Side-chain changes at a nanobody interface with a bacterial glutaredoxin domain

The surface covered by the nanobody was a largely helical face of a bacterial glutaredoxin domain-containing protein. Two stretches of the target chain met there, presenting a nonpolar patch of alanine, proline, valine and isoleucine bordered by charged side chains. All structures and binding outcomes described here were computational estimates, and none was measured.

Target sequence: MQAKIIVYTTPLCAPCEVLKRILTTEGLAFEVRDLMGDEAGAKLMQEQGIRSAPALSINGEIYGGDDLNPDRLVVLLDL

Starting nanobody sequence: EVQLVESGGGLVKPGGSLRLSCAASGFTIRSYTMFWFRQAPGKEREFVSAILINGRTYYADSVKGRFTISRDNAKNSLYLQMNSLRAEDTAVYYCVTWIFSGGSADFYWGQGTLVTVSS

Residues were numbered sequentially along each chain, without an antibody numbering scheme. In the starting model, binder Phe35, Phe37, Phe47 and Phe107 gathered around target Val18, while binder Arg56 and Asp61 formed salt bridges with target Glu26 and Arg21, respectively. Each step applied a set of changes to the current lead, the best design up to that point, and was judged against it.

In step 1, the p.Phe35Thr and p.Trp98Leu variant made an interaction that lost predicted strength against the current lead. Binder Phe35 in CDR1 had rested on target Val18 and Pro70, and Trp98 in CDR3 on target Pro15, Leu68, Asn69 and Pro70. Smaller side chains may have left this patch poorly covered, but the variant could not be placed reliably and was discarded.

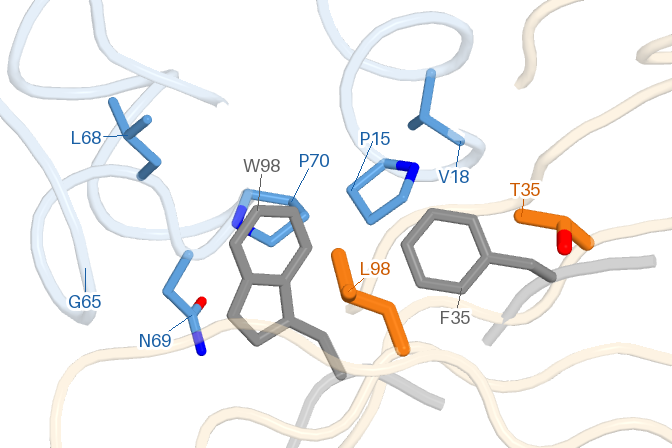
The changes p.Trp98Leu and p.Phe35Thr, with old side chains in gray, new ones in orange, and target residues including Pro15, Val18 and Pro70 in blue. Each close-up shows one of several predicted models, with close polar atoms joined by dashes; some don't hold up in repeat predictions, and the text doesn't count them.

With p.Thr33Ser and p.Phe100Ser in step 2, predicted binding went up. In CDR1, Ser33 kept the hydrogen bond to target Asp71 while giving up contact with target Pro70. In CDR3, Phe100 had lain against target Gly65 and Asp66, whereas Ser100 hydrogen-bonded to that aspartate. A hydroxyl plausibly suited the carboxylate better than a phenyl ring, although neither change was tested alone. Both were carried forward.

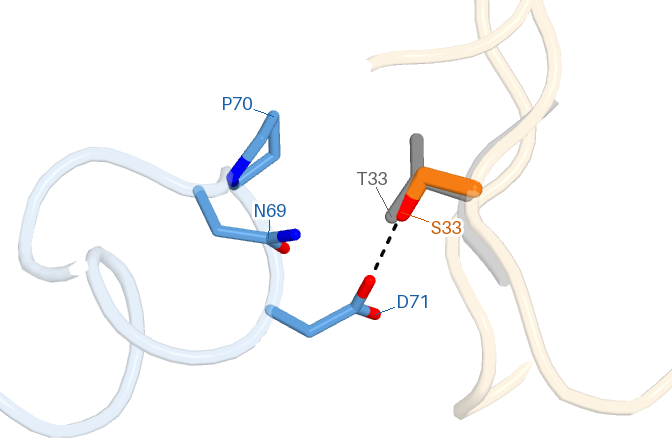
The change p.Thr33Ser beside target Asn69, Pro70 and Asp71.

Computationally, the step 3 binder carrying p.Tyr59Gln, p.Trp98Tyr and p.Ser101Tyr bound less favorably than the current lead. Binder Tyr98 still met target Asn69 and Pro70, but no longer reached Pro15 and Leu68 as the larger indole had. Binder position 101 lost its backbone hydrogen bond to target Arg51, and position 59 stayed peripheral. Either loss could have contributed, and the changes were dropped.

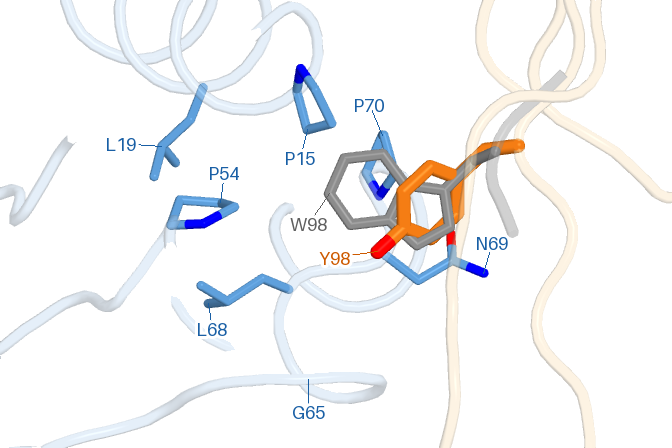
The change p.Trp98Tyr among target Pro15, Leu68, Asn69 and Pro70.

Step 4 placed p.Phe35Met, p.Leu52His and p.Gly103Asn on the binder; predicted affinity decreased sharply. No dependable complex emerged for this rejected variant. In the current lead, Phe35 and the CDR2 residue Leu52 both touched target Pro70, and Gly103 in CDR3 bonded backbone to backbone with target Arg51, so nonpolar packing and loop geometry might both have suffered.

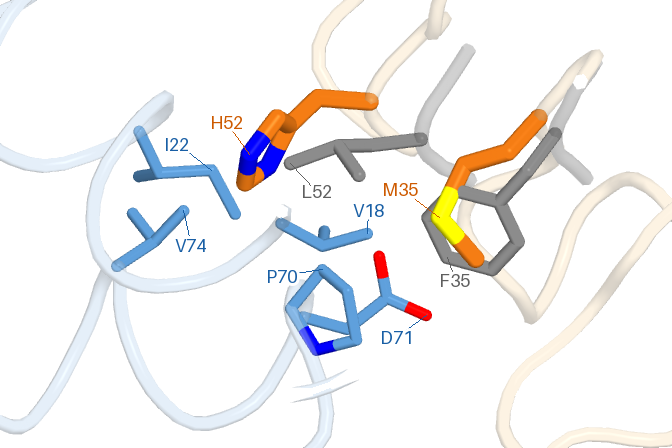
The changes p.Leu52His and p.Phe35Met near target Val18, Ile22, Pro70 and Val74.

In step 5, the interaction made with p.Ser33His, p.Phe35Ile and p.Tyr58Asn lost much of its predicted strength. Binder Tyr58 in CDR2 had stretched across target Ile22, Thr25 and Glu26, hydrogen-bonding to the glutamate, and asparagine was probably too short to do both jobs. However, the contacts of binder Ser33 and Phe35 were also at stake, and the variant's position was uncertain. It was set aside.

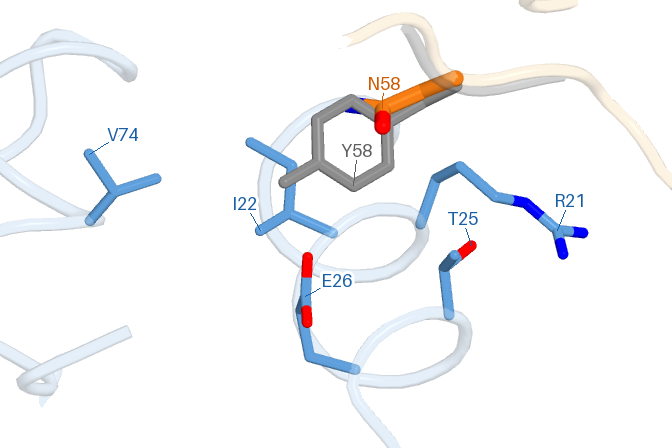
The change p.Tyr58Asn, with the variant laid onto the earlier design's pose, near target Ile22, Thr25 and Glu26.

With p.Trp98Thr, p.Ser100Asn and p.Ser101Asp in step 6, predicted binding stayed about level. Of the indole's partners, binder Thr98 retained only target Pro70, and the other two CDR3 positions lost their hydrogen bonds to target Asp66 and Arg51. The contacts did not explain why these losses cost so little. The current lead was retained.

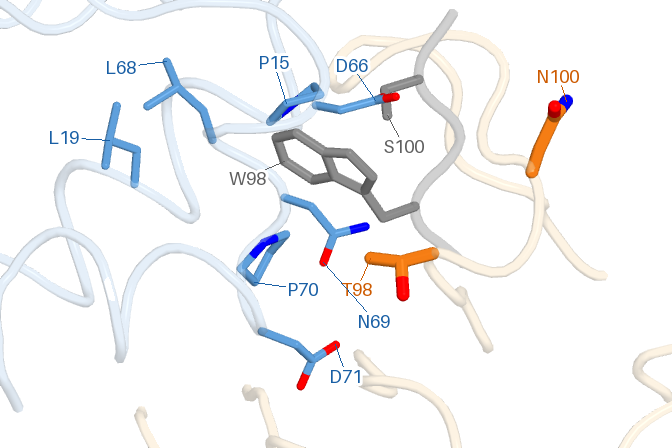
The changes p.Trp98Thr and p.Ser100Asn beside target Asp66, Asn69 and Pro70.

The step 7 binder, carrying p.Trp98Glu, p.Ser100Tyr and p.Phe107Glu, was computed to bind far less favorably than the current lead. Binder Phe107 in CDR3 had covered target Ala14, Pro15 and Val18, adjoining the surface under binder Trp98. Carboxylates are costly to bury against nonpolar groups, which offered a likely reason, though no trustworthy arrangement was available to check it. None of the changes was kept.

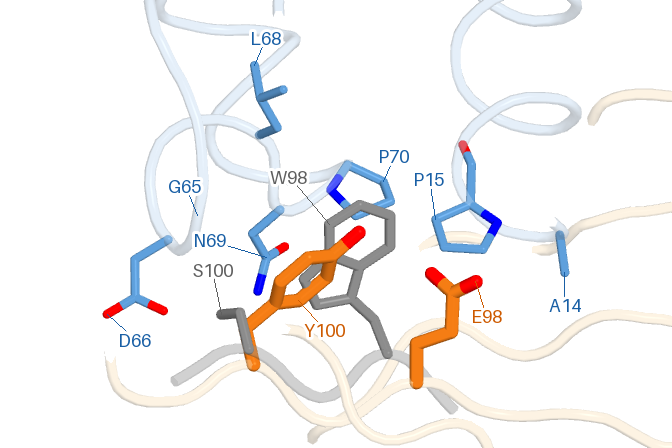
The changes p.Trp98Glu and p.Ser100Tyr near target Pro15, Asp66 and Pro70.

Step 8 introduced p.Leu52Trp and p.Gly102Val; expected affinity fell far below that of the current lead. Binder Leu52 had sat against target Pro70, while Gly102 only grazed target Arg51, Gly65 and Asp66. The indole may have been too bulky, or valine may have restricted a flexible CDR3 turn. The model gave no clear placement to distinguish these explanations, and the variant was dropped.

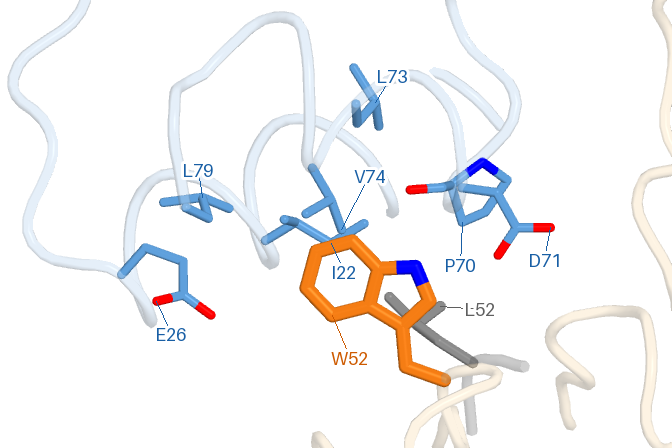
The change p.Leu52Trp among target Ile22, Pro70, Asp71 and Val74.

In step 9, the p.Ser33Asp, p.Phe35Tyr and p.Gly103Trp variant made a far weaker predicted interaction. Its geometry was unresolved, but the earlier contacts suggested several liabilities: an acid facing target Asp71, a hydroxyl added near target Val18 and Pro70, and a large ring where the binder's backbone had approached target Arg51. The current lead stood.

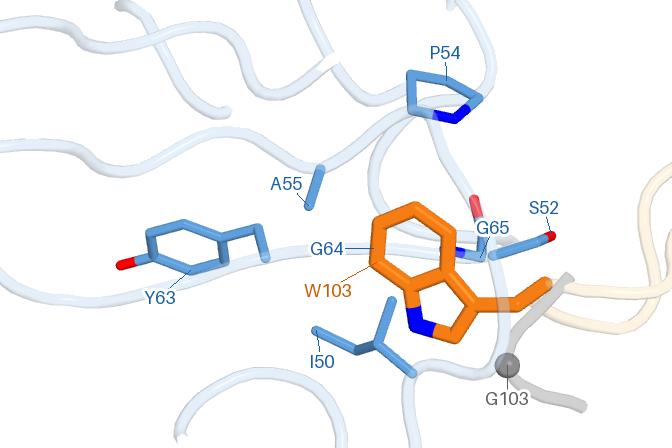
The change p.Gly103Trp, with the variant laid onto the earlier design's pose, near target Ser52, Pro54 and Gly65.

With p.Ile53Thr and p.Trp98Asp in step 10, modelled binding remained much the same. Thr53 in CDR2 kept the backbone hydrogen bond to target Asp71 and added one through its hydroxyl. Binder Asp98 lost the indole's packing and brought a like charge near that same aspartate. Gain and loss may have cancelled, and the pair was not adopted.

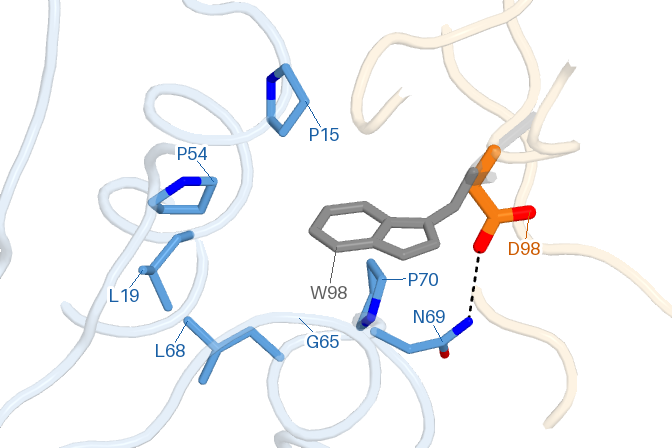
The change p.Trp98Asp beside target Pro15, Leu68, Asn69 and Pro70.

Computationally, the step 11 binder carrying p.Asn54Leu and p.Trp98Phe bound less well than the current lead. Position 54 in CDR2 remained at the fringe, near target Asp71. Binder Phe98 lay against target Asn69 alone, leaving Pro15, Leu68 and Pro70, which suggested that an aromatic ring was not enough to reproduce the indole's fit. Both changes were discarded.

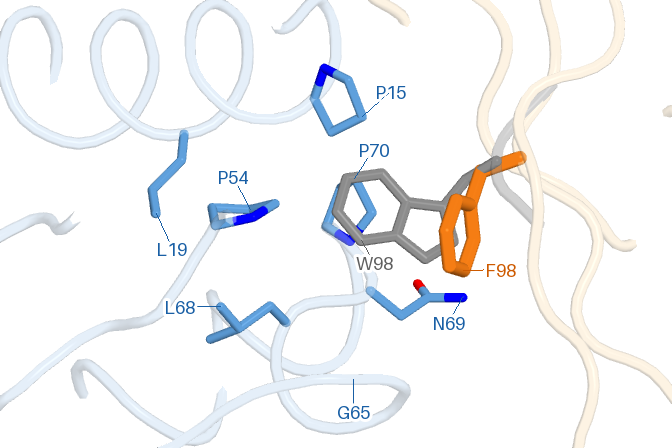
The change p.Trp98Phe near target Pro15, Leu68, Asn69 and Pro70.

Step 12 combined p.Ile53Arg, p.Ser100Tyr and p.Ala105Leu; predicted affinity roughly matched that of the current lead. Binder Arg53 preserved the contacts with target Asp71, and Tyr100 hydrogen-bonded to the backbone of target Gly65 in place of the Asp66 side chain. In CDR3, Leu105 settled on target Pro15, which alanine had scarcely reached. Binder Trp98 meanwhile exchanged target Leu68, Asn69 and Pro70 for Ala14 and Val18. This apparently even trade was not kept.

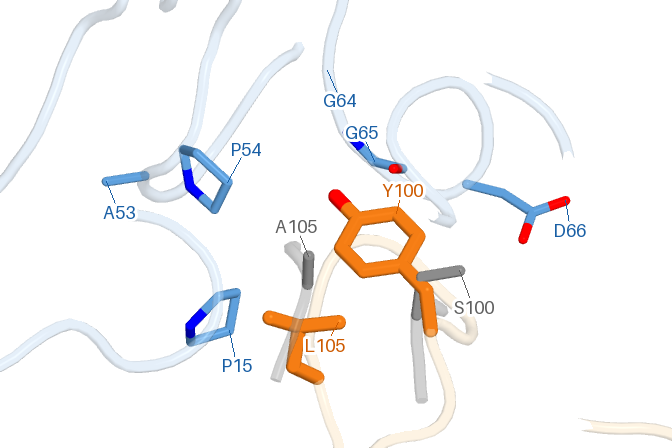
The changes p.Ser100Tyr and p.Ala105Leu beside target Pro15, Gly65 and Asp66.

In step 13, the interaction made with p.Trp98Glu and p.Ser100Tyr lost predicted strength. Binder Glu98 only brushed target Pro70, and Tyr100 leaned on target Asp66 and Asn69 without serine's hydrogen bond. The variant was rejected, but it fared better than that of step 7, which differed only by p.Phe107Glu. That comparison attributed the additional penalty to placing an acid at binder position 107.

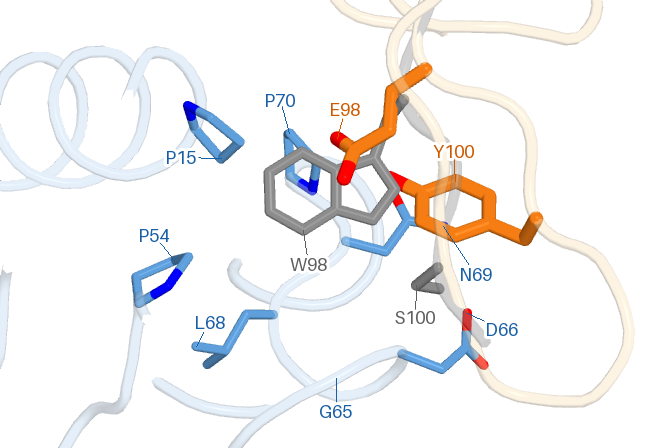
The changes p.Trp98Glu and p.Ser100Tyr among target Asp66, Asn69 and Pro70.

With p.Ile53Thr, p.Ile99Met and p.Ala105Tyr in step 14, predicted binding rose. Binder Thr53 again offered its hydroxyl to target Asp71, and Tyr105 covered target Pro15 and Gly65, while binder position 99 still made no lasting contact. Elsewhere in CDR3, Trp98 and the Gly103 backbone gained hydrogen bonds to target Asp66, and Ser100 to target Asn69, although Phe107 slipped off target Val18. The tyrosine may have filled spare space and reseated the loop, but its effect was not isolated. All three changes entered the current lead.

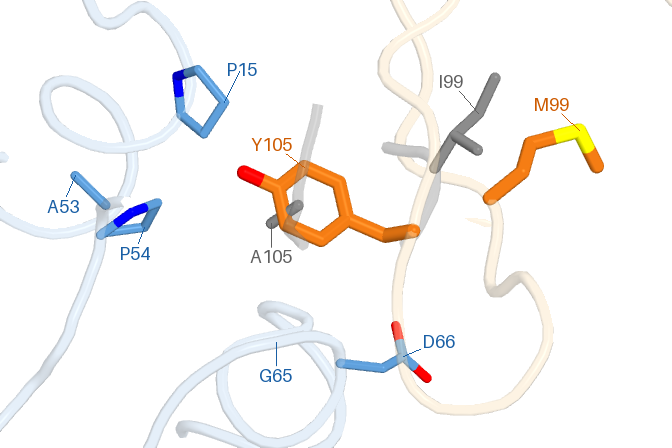
The changes p.Ala105Tyr and p.Ile99Met, with the old binder laid onto the new pose, near target Pro15, Pro54 and Gly65.

The step 15 binder, carrying p.Tyr32Asn, p.Ser104Asp and p.Phe107Tyr, was computed to bind comparably to the current lead. Binder Tyr107 kept the ring contacts with target Ala14 and Pro15, and position 32 in CDR1 stayed marginal. Asp104 in CDR3 formed a salt bridge with target Arg51, yet there was no net benefit, perhaps because water competes well for exposed charges. The changes were not retained.

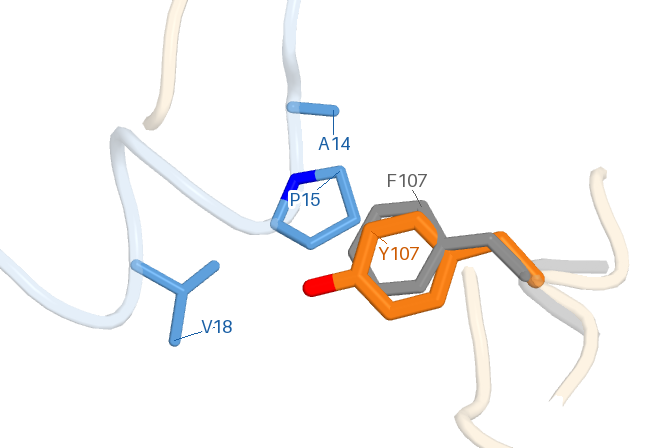
The change p.Phe107Tyr beside target Ala14, Pro15 and Val18.

Step 16 placed p.Ser31Asp, p.Trp98Ser and p.Ser104Asp on the binder; predicted affinity increased. Binder Ser98 hydrogen-bonded to target Asn69 and still touched Pro70, giving up the indole's contacts with target Asp66 and Leu68. Both new aspartates merely skimmed the target. In CDR2, Leu52 moved from target Pro70 to Ile22 and Val74, and Thr53 lost its hydrogen bonds to target Asp71. A small residue at binder position 98 may have let the loops settle differently, although credit could not be divided. All three changes were carried forward.

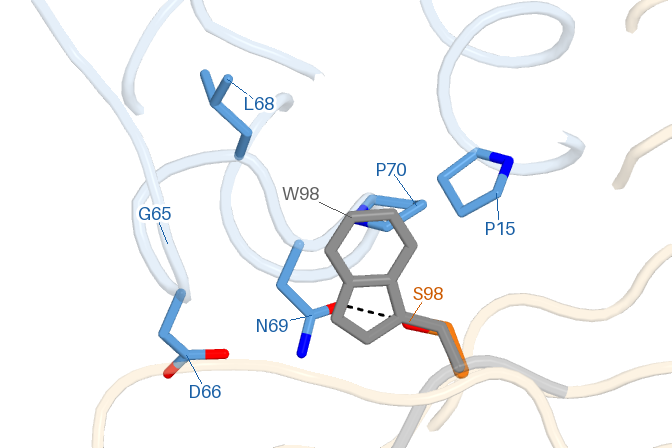
The change p.Trp98Ser near target Asp66, Leu68, Asn69 and Pro70.

In step 17, the p.Ser98Tyr, p.Gly103Gln and p.Asp104His variant made a much weaker predicted interaction than the current lead. Binder Tyr98 hydrogen-bonded to target Asp66 instead of Asn69, Gln103 lost glycine's backbone bond to target Asp66, and His104 found no stable partner. Binder Leu52 returned to target Pro70, and Thr53 regained its bonds to target Asp71. Added bulk in CDR3 seemed to have undone the preceding rearrangement, and the variant was dropped.

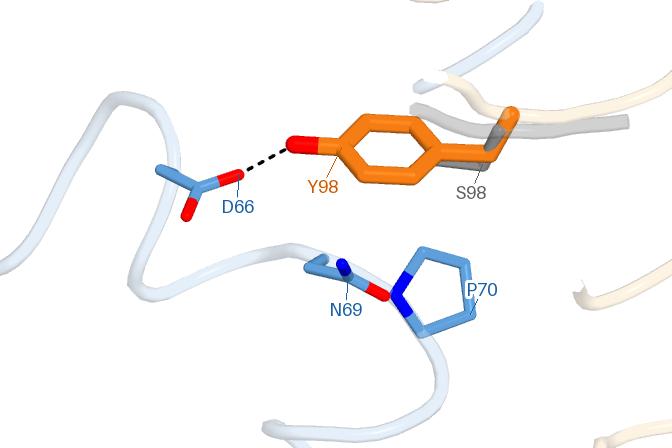
The change p.Ser98Tyr beside target Asp66, Asn69 and Pro70.

With p.Ser33Asn, p.Ser100Asn and p.Asp104Asn in step 18, predicted binding went down steeply. Binder Asn33 bonded to target Asn69 instead of Asp71, Asn100 kept a bond to target Asp66 but not Asn69, and Asn104 made no consistent contact. Binder Leu52 and Asn54 also left target Val74. The longer amides probably could not reproduce the geometry of the serine hydroxyls, and the current lead was kept.

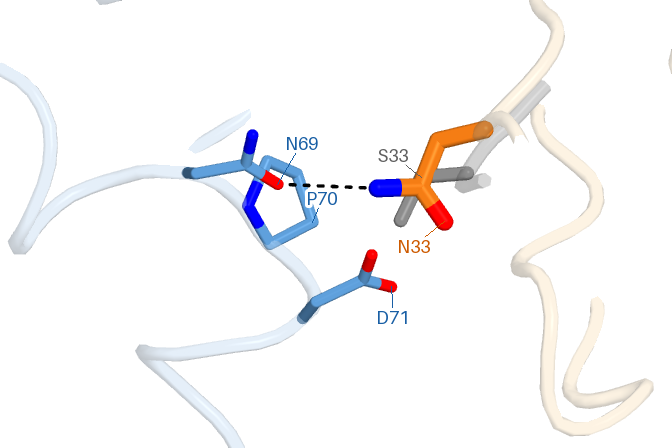
The change p.Ser33Asn near target Asn69, Pro70 and Asp71.

The best design overall was that of step 16, which was predicted to bind far better than the starting nanobody and had a confidently modelled interface. It carried p.Ser31Asp, p.Thr33Ser, p.Ile53Thr, p.Trp98Ser, p.Ile99Met, p.Phe100Ser, p.Ser104Asp and p.Ala105Tyr. Its Tyr105 spanned target Pro15, Gly65, Leu68, Asn69 and Pro70, taking over the surface first covered by binder Trp98.

Final nanobody sequence: EVQLVESGGGLVKPGGSLRLSCAASGFTIRDYSMFWFRQAPGKEREFVSAILTNGRTYYADSVKGRFTISRDNAKNSLYLQMNSLRAEDTAVYYCVTSMSSGGDYDFYWGQGTLVTVSS

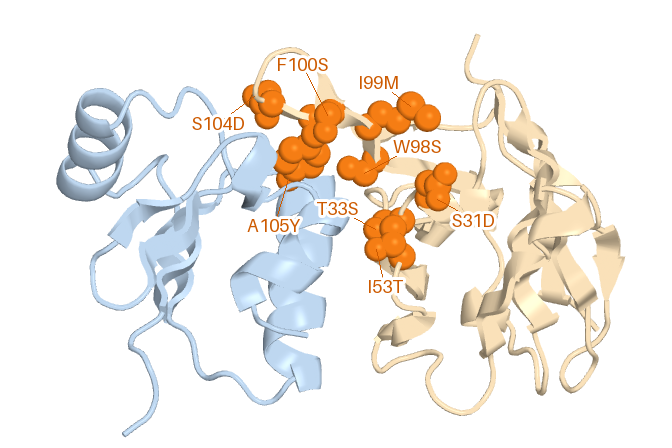
The whole final complex, with the target in pale blue, the binder in pale orange and side chains that differ from the start as orange spheres.

Taken together, the predictions favored aromatic cover for the target's nonpolar patch at Ala14, Pro15, Val18 and Pro70, supplied by binder Phe35, Tyr105 and Phe107 alongside framework rings that were never varied. For target Asp66, Asn69 and Asp71, they favored short hydrogen-bonding side chains, with serine at binder positions 33, 98 and 100, and a close backbone approach at Gly103. Binder Leu52 and Tyr58 covered target Ile22, while the untested salt bridges of binder Arg56 and Asp61 persisted at the rim.

Because changes always came in groups, most individual preferences remained inferences. Among replacements at binder position 98, only the short serine, threonine and aspartate appeared in variants that held or gained predicted affinity. The predictions disfavored every variant that replaced binder Phe35, Leu52, Tyr58, Gly102 or Gly103, or that put histidine, aspartate or asparagine at position 33. Most directly, they disfavored an acid at binder position 107, where the target offered a nonpolar surface better suited to a ring.